Scientist: The target is the SecDF P1 head subdomain domain-containing protein from Rhodoplanes.

Target sequence: MRLVVLLAAGTSAAVAEPIWLEVSQAIYGTDQRSGQAVVNFILTTAGREVFARFTAENVGRRIDIRVDGRTMLRPVVREAVNGGVGQIPVATVDEGRVLARRLGAEGARLEVEAAE

Starting minibinder: DEDEPHSRIVRFSDKEKADKILKYLKENGFPPPVAAVKKTDGEVILLYIVKESQLEEFQKLVAEVQ

Predicted complex (target, then binder):
Amino acid sequence: MRLVVLLAAGTSAAVAEPIWLEVSQAIYGTDQRSGQAVVNFILTTAGREVFARFTAENVGRRIDIRVDGRTMLRPVVREAVNGGVGQIPVATVDEGRVLARRLGAEGARLEVEAAE
Amino acid sequence: DEDEPHSRIVRFSDKEKADKILKYLKENGFPPPVAAVKKTDGEVILLYIVKESQLEEFQKLVAEVQ
């Protein structure tokens, strides 16, 4: 008589689908404290709510922030972000202005995802 | 060469200083911030959009309060 032991591989694959954030505005600027060239973005009300939930669920974890599928930064979430604003560092003024115009254009995809 | 918008984050350790800068910038003709965030440690973050031509004046006024 054979005992078949089924190891239930509960692959709870964390299906990490990117979450799209709807952008209201994106504007080139510089960070007052550091002088760093940045793009500051402001989410719509819907985007703000989505990002607040996403960040609240991921405090202490690294996340991936992408524009049009390209990773821009991988910060660690220190606390939930409820204000609906964020900052993407850039290397140059020209890159910042291009990115800001892209984020403000129709079809642009600002996406976030938990990173491993 | 255009008078392009320029965003600036201004940070204050407390609400009293943030309220002072809000009033001071308004008195000097700047529009209100487009976002204001209060962090759990009490830091207040204001996001302003100004014209590039006004950036030097903006920074000067902010520095006078800080």
């Amino acid at each position: 008589m054979r005992l078949v032991v089924l190891l239930a591989a509960g692959t709870s694959a964390a299906v990490a689908e990117p979450i799209w954030l709807e952008v209201s505005q994106a504007i080139y600027g510089t960070d007052q404290r550091s002088g760093q060239a940045v793009v500051n973005f402001i989410l719509t009300t819907a985007g703000r709510e989505v990002f607040a939930r996403f960040t609240a669920e991921n405090v202490g974890r690294r996340i991936d922030i992408r524009v049009d599928g390209r990773t821009m930064l991988r910060p660690v979430v220190r606390e939930a972000v409820n204000g609906g604003v964020g900052q993407i560092p850039v290397a140059t003024v020209d890159e910042g202005r291009v990115l800001a115009r892209r984020l403000g254009a129709e079809g642009a995809r600002l996406e976030v995802e938990a990173a491993e | 060469d255009e008078d392009e918008p320029h965003s600036r984050i201004v940070r204050f350790s407390d609400k009293e200083k943030a309220d002072k800068i809000l009033k001071y910038l308004k008195e000097n003709g700047f529009p209100p911030p487009v976002a204001a965030v209060k962090k759990t440690d009490g830091e207040v973050i204001l996001l302003y959009i100004v014209k590039e031509s006004q950036l030097e004046e903006f920074q000067k006024l902010v520095a006078e309060v800080q």

All structures and binding effects here are predicted by computation rather than measured.

What does H6Y do in the binder's first strand?

Colleague: It comes out behind in the prediction. Like His6, the tyrosine lies against the target's Tyr28, Gly29 and Thr30 and hydrogen-bonds to Thr30. The binder even adds contacts with the target's Glu79, so the contacts don't explain the loss. We keep histidine.

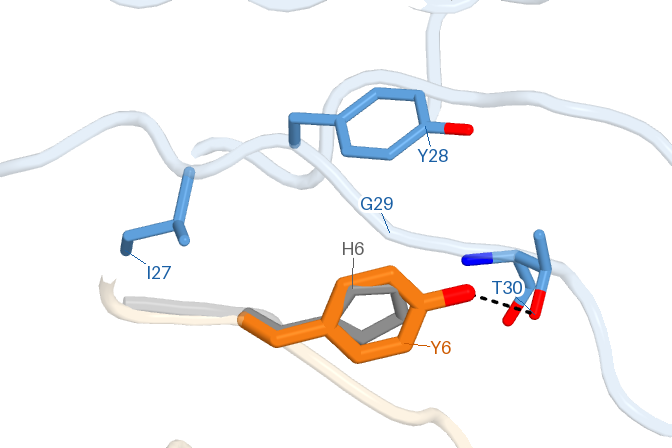
H6Y beside target residues Ile27 to Thr30, with the old side chain in gray, the new one in orange and the target in blue. The close-ups each come from a single predicted structure, whose polar contacts are dashed; a bond that most other predictions lack is treated as absent in the text.

Scientist: What about Q59T, in the second helix?

Colleague: That is a large predicted gain, and it becomes the running best. Glutamine and threonine both only graze the target's Gln32. Elsewhere, the binder's Ser7 gains a backbone-to-backbone hydrogen bond with the target's Thr30. The benefit may therefore be indirect, through how the first strand settles against the target.

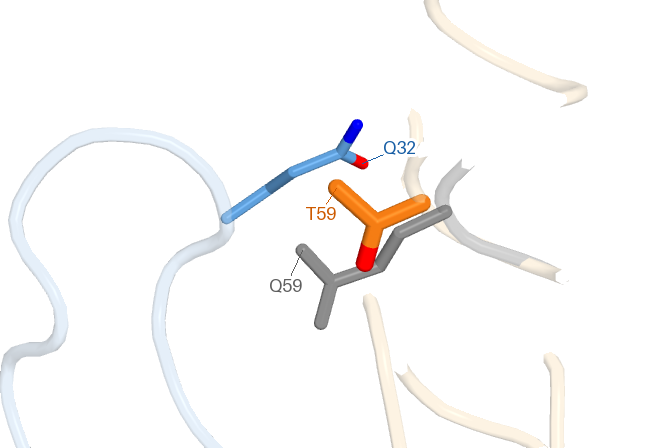
Q59T with the target's Gln32.

Scientist: And T59K at the same position?

Colleague: Predicted affinity increases again, so lysine is carried forward. It has no lasting target contact itself, but the binder's Ile9 now pairs its backbone with the target's Thr30 and Gln32 and rests against Asp31. That longer strand pairing plausibly outweighs what is lost: the binder's His6 and Val37 leave the target's Tyr28 and Gly83, respectively, and its Arg8 drops a hydrogen bond to the target's Thr30 backbone.

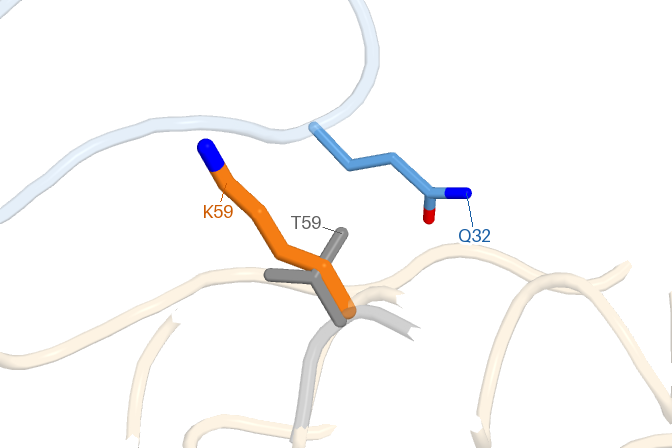
T59K with the target's Gln32.

Scientist: How does K59R compare?

Colleague: It is predicted to bind much worse, so lysine stays. Neither side chain holds on to the target, and both are positive, so charge alone can't be what matters. The binder's Ile9 loses its backbone bond to the target's Thr30 and its contact with Asp31, though how the helix edit brings that about is unclear.

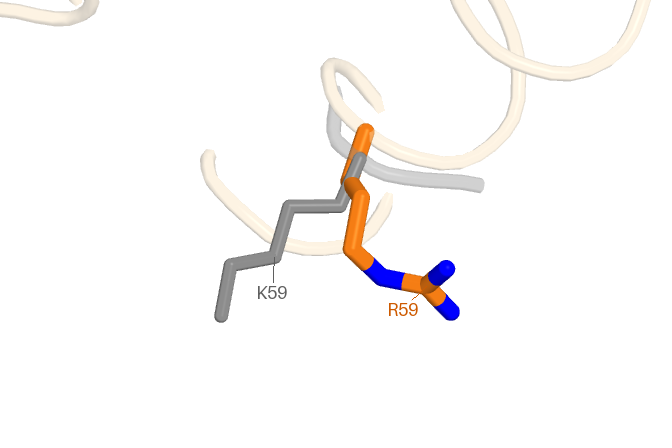
K59R, with no target residue near enough to be drawn.

Scientist: What happens with I49V in the third strand?

Colleague: Predicted affinity decreases, and we keep isoleucine. Both residues sit against the target's Ile27. Valine is one carbon smaller, so it probably covers that hydrophobic side chain less fully.

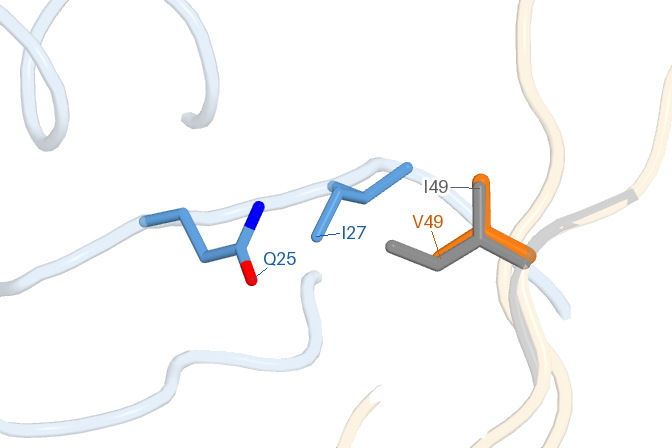
I49V with the target's Gln25 and Ile27.

Scientist: Back in the first strand, what does R8L do?

Colleague: This candidate falls far behind in the prediction. Arg8 hydrogen-bonds to the target's Thr30 and lies along Gln32, whereas leucine, with no polar group on its side chain, only brushes Thr30 and Asn40. The binder also loses Arg11's backbone bond to the target's Gln32 and Lys39's salt bridge to the target's Glu79. Arg8 stays.

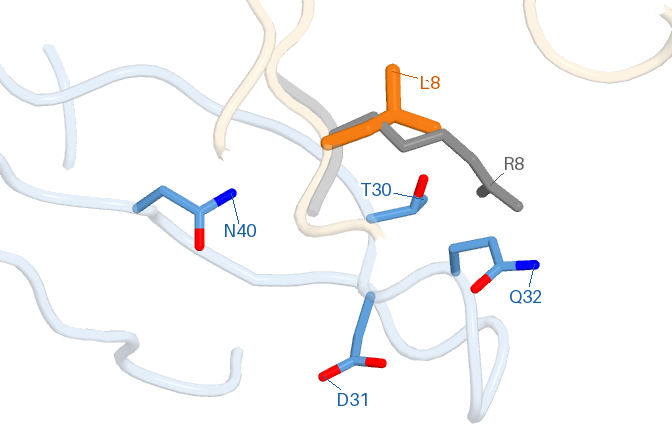
R8L with the target's Thr30, Asp31, Gln32 and Asn40.

Scientist: And V34F, in the second strand?

Colleague: It gives a predicted loss, so valine remains. The ring keeps valine's contact with the target's Ile42 and reaches Gln25 too, but the binder's Thr40 gives up its packing and backbone hydrogen bond with the target's Glu79. The extra bulk may shift the binder enough to loosen that loop.

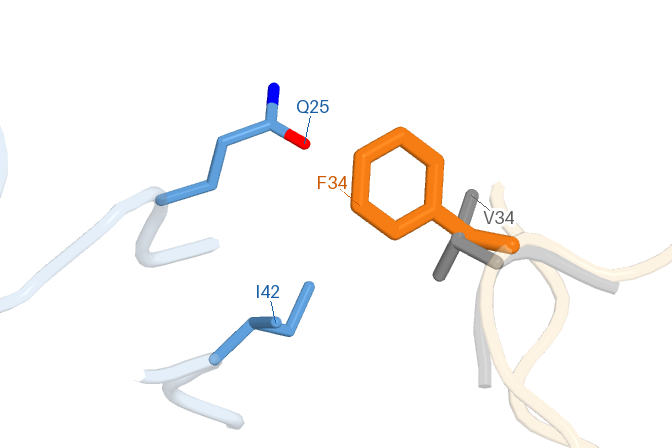
V34F with the target's Gln25 and Ile42.

Scientist: How does R8T fare?

Colleague: Predicted affinity decreases sharply, and arginine stays. Threonine hydrogen-bonds to the target's Gln32 but lacks arginine's bond to Thr30. Next door, the binder's Ile9 loses both backbone bonds to the target and its contact with Asp31. Being polar seems insufficient at position 8, where arginine's reach may help hold the strands together.

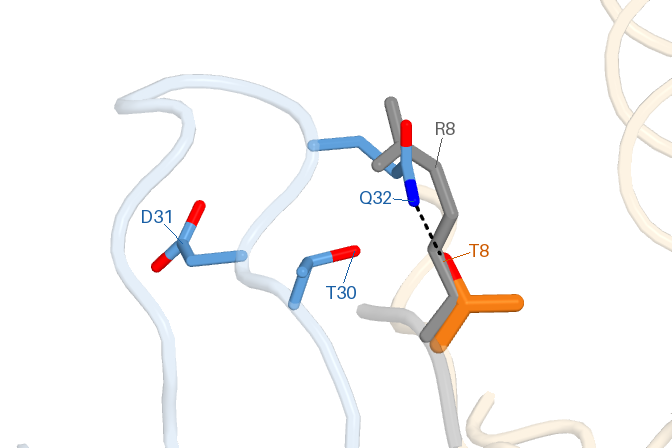
R8T with the target's Thr30, Asp31 and Gln32.

Scientist: What does the prediction say about H6Q?

Colleague: It is a large predicted loss, so we retain His6. Histidine lies over the target's Gly29 and Thr30 and hydrogen-bonds to Thr30's backbone and side chain. Glutamine can form hydrogen bonds too, yet here it only rests on Tyr28. The disruption spreads to the binder's Pro5, Ser7 and Arg8, which each lose a contact.

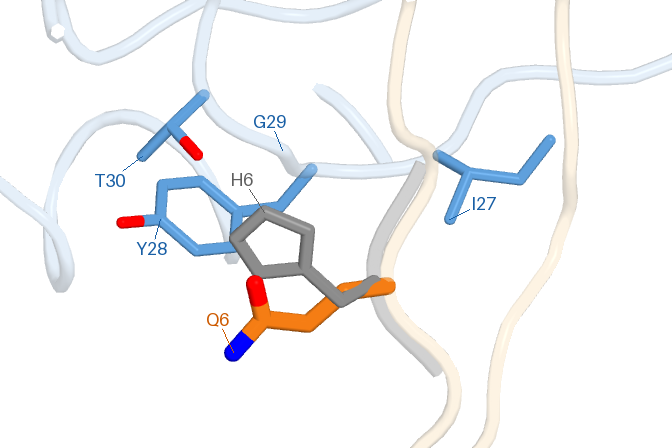
H6Q with the target's Ile27, Tyr28, Gly29 and Thr30.

Scientist: What about I9D/E43T, in the first and third strands?

Colleague: The pair comes out ahead in the prediction and becomes the running best. Ile9 paired its backbone with the target's Thr30 and Gln32 and touched Asp31 and Asn40. Asp9 instead lies against Gln32 and hydrogen-bonds to its backbone, while sitting near the like-charged Asp31. Thr43 gives up Glu43's salt bridge to the target's Arg33 and makes no stable contact.

The binder's Val37 gains contact with the target's Val85, but its Arg11 and Lys39 lose their salt bridges to the target's Asp31 and Glu79, respectively. These contacts don't readily explain a gain, and neither edit can be credited separately.

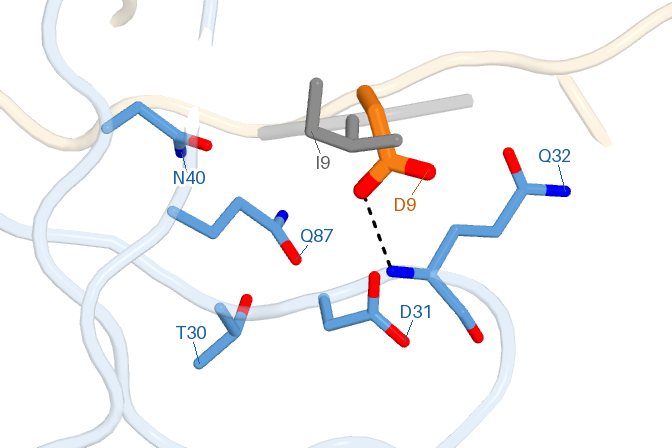
The I9D edit with the target's Thr30, Asp31, Gln32, Asn40 and Gln87.

Scientist: What does R11Q do, further along the first strand?

Colleague: Predicted affinity is essentially unchanged, and the running best keeps arginine. Glutamine preserves the backbone hydrogen bond to the target's Gln32 and the packing against Arg33. It removes a positive charge from beside Arg33, but that brings no evident benefit.

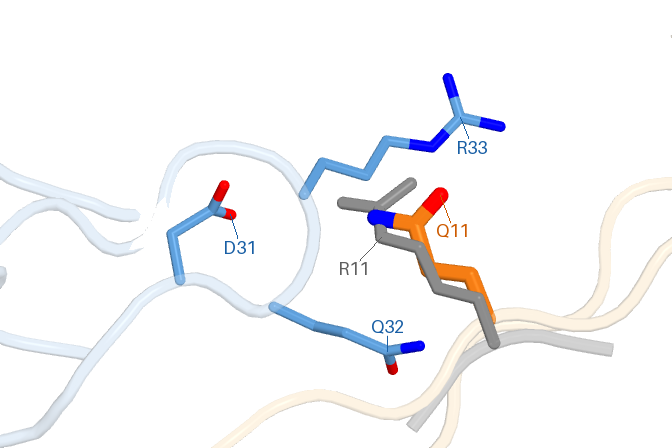
R11Q with the target's Asp31, Gln32 and Arg33.

Scientist: And R8S?

Colleague: The candidate is predicted to bind far worse and is set aside. Serine scarcely reaches the target's Thr30, leaving arginine's hydrogen bond there and its contact with Gln32 unreplaced. The binder's Arg11 also loses its backbone bond to Gln32. As with leucine and threonine, a shorter residue at position 8 appears to loosen the strand further along.

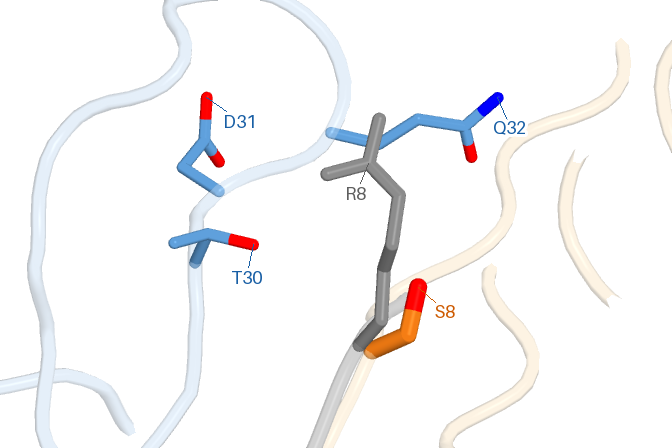
R8S with the target's Thr30, Asp31 and Gln32.

Scientist: How does H6Q do now that the running best carries I9D/E43T?

Colleague: It again comes out far behind in the prediction, and histidine stays. Glutamine trades the contacts with the target's Gly29 and Thr30 for one with Tyr28. The binder's Pro5 again leaves the target's Ile27, and its Arg8 leaves Gln32, so the preference holds in both backgrounds.

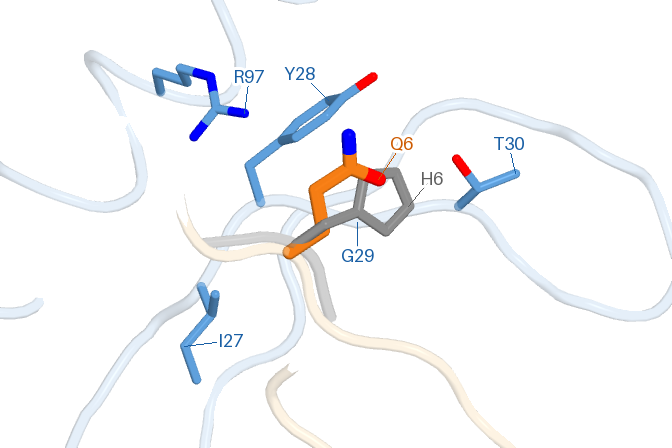
H6Q with the target's Ile27 to Thr30 and Arg97.

Scientist: What about its neighbor, with S7M?

Colleague: That brings a large predicted loss, and we keep serine. Ser7 nestles against the target's Ile27 and Asn40, hydrogen-bonding to Asn40 and to the backbone of Ile27 and Tyr28, while its own backbone pairs with Tyr28 and Thr30. With methionine, the binder can't be placed reliably, so its contacts are unknown. A longer side chain without a hydroxyl probably fits this snug, polar site poorly.

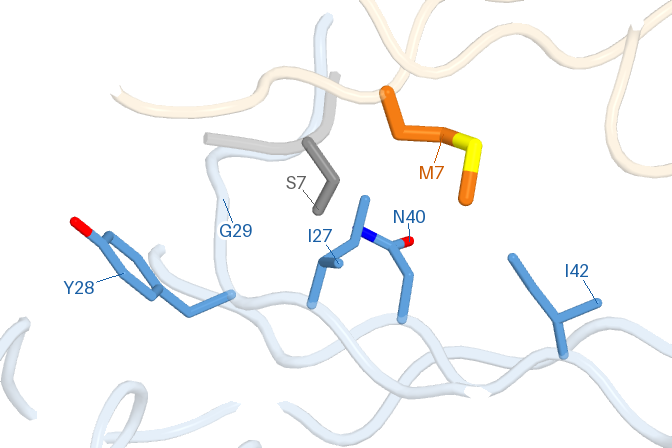
S7M with the target's Ile27, Tyr28, Gly29, Asn40 and Ile42.

Scientist: How does R11Y turn out?

Colleague: It is about level with the running best in the prediction, so it isn't adopted. Tyrosine keeps arginine's contacts with the target's Gln32 and Arg33 and adds packing and a hydrogen bond with Asp31. The binder's Asp9 rearranges to bond with the target's Asn40 and Gln87 and pair backbones with Gln32, dropping its earlier contacts there, while the binder's Val37 leaves the target's Val85. These gains and losses may cancel.

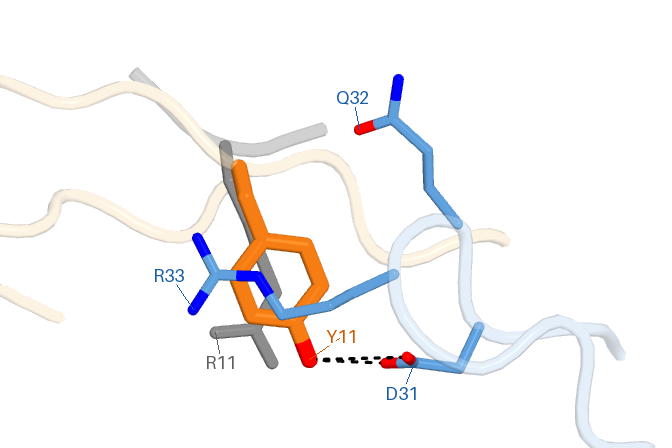
R11Y with the target's Asp31, Gln32 and Arg33.

Scientist: And H6E?

Colleague: Predicted affinity decreases steeply, and His6 remains. Glutamate touches the target's Tyr28 and forms a salt bridge with Arg97, but abandons Gly29 and Thr30. As with glutamine, the binder's Pro5 and Arg8 lose packing contacts. The new charge pair apparently can't make up for the lost hold on Thr30.

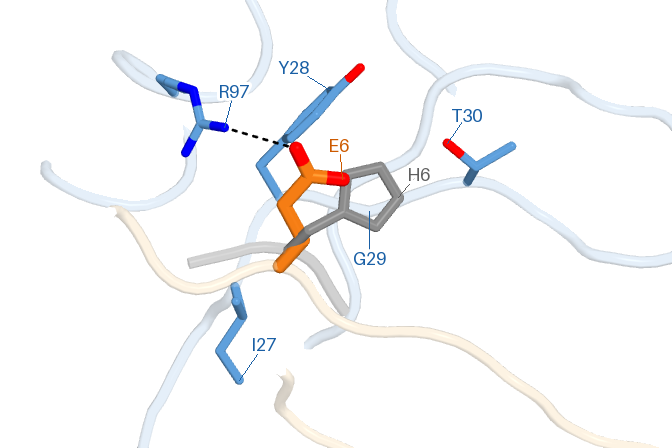
H6E with the target's Ile27 to Thr30 and Arg97.

Scientist: Which design is best overall?

Colleague: The one carrying I9D/E43T/Q59K relative to the start. It is predicted to bind much better than the starting design, and its interface is modelled with confidence.

Final sequence: DEDEPHSRDVRFSDKEKADKILKYLKENGFPPPVAAVKKTDGTVILLYIVKESQLEEFKKLVAEVQ

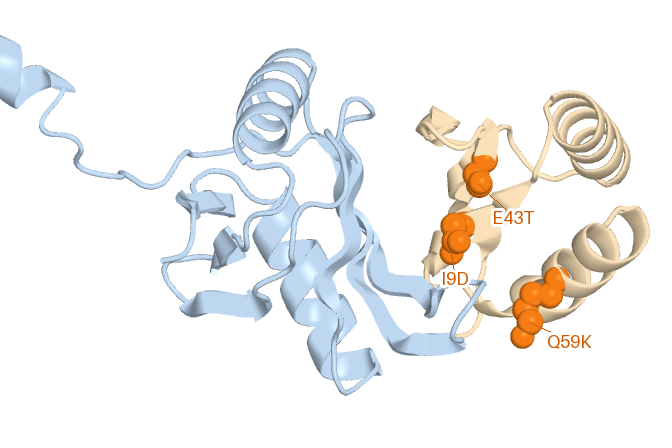
The whole final complex, with the target in pale blue, the binder in pale orange and the side chains that differ from the start as orange spheres.

Scientist: So what does this target want from a binder?

Colleague: The predictions favor a strand running along the target's Ile27 to Arg33, with binder positions 6 to 8 carrying the interface. They prefer histidine at 6 to bond with the target's Thr30, a small serine at 7 to bond with the target's backbone and Asn40, and a long, polar arginine at 8 to span Thr30 and Gln32.

Around that strand, they favor hydrophobic contacts of suitable size: isoleucine at 49 against the target's Ile27, and valine at 34 against Ile42. The binder's Leu47 also meets Ile42, and its Glu4 and Glu52 form salt bridges with the target's Arg97, though those positions are untested. Lysine is preferred at 59, apparently indirectly, and Asp9 and Thr43 are supported only as a pair. Position 11 tolerates arginine, glutamine or tyrosine.

The predictions argue against bulk at 7 or 34, shorter side chains at 8 or 49, arginine at 59, and giving up the hydrogen bonds to the target's Thr30 for a salt bridge elsewhere.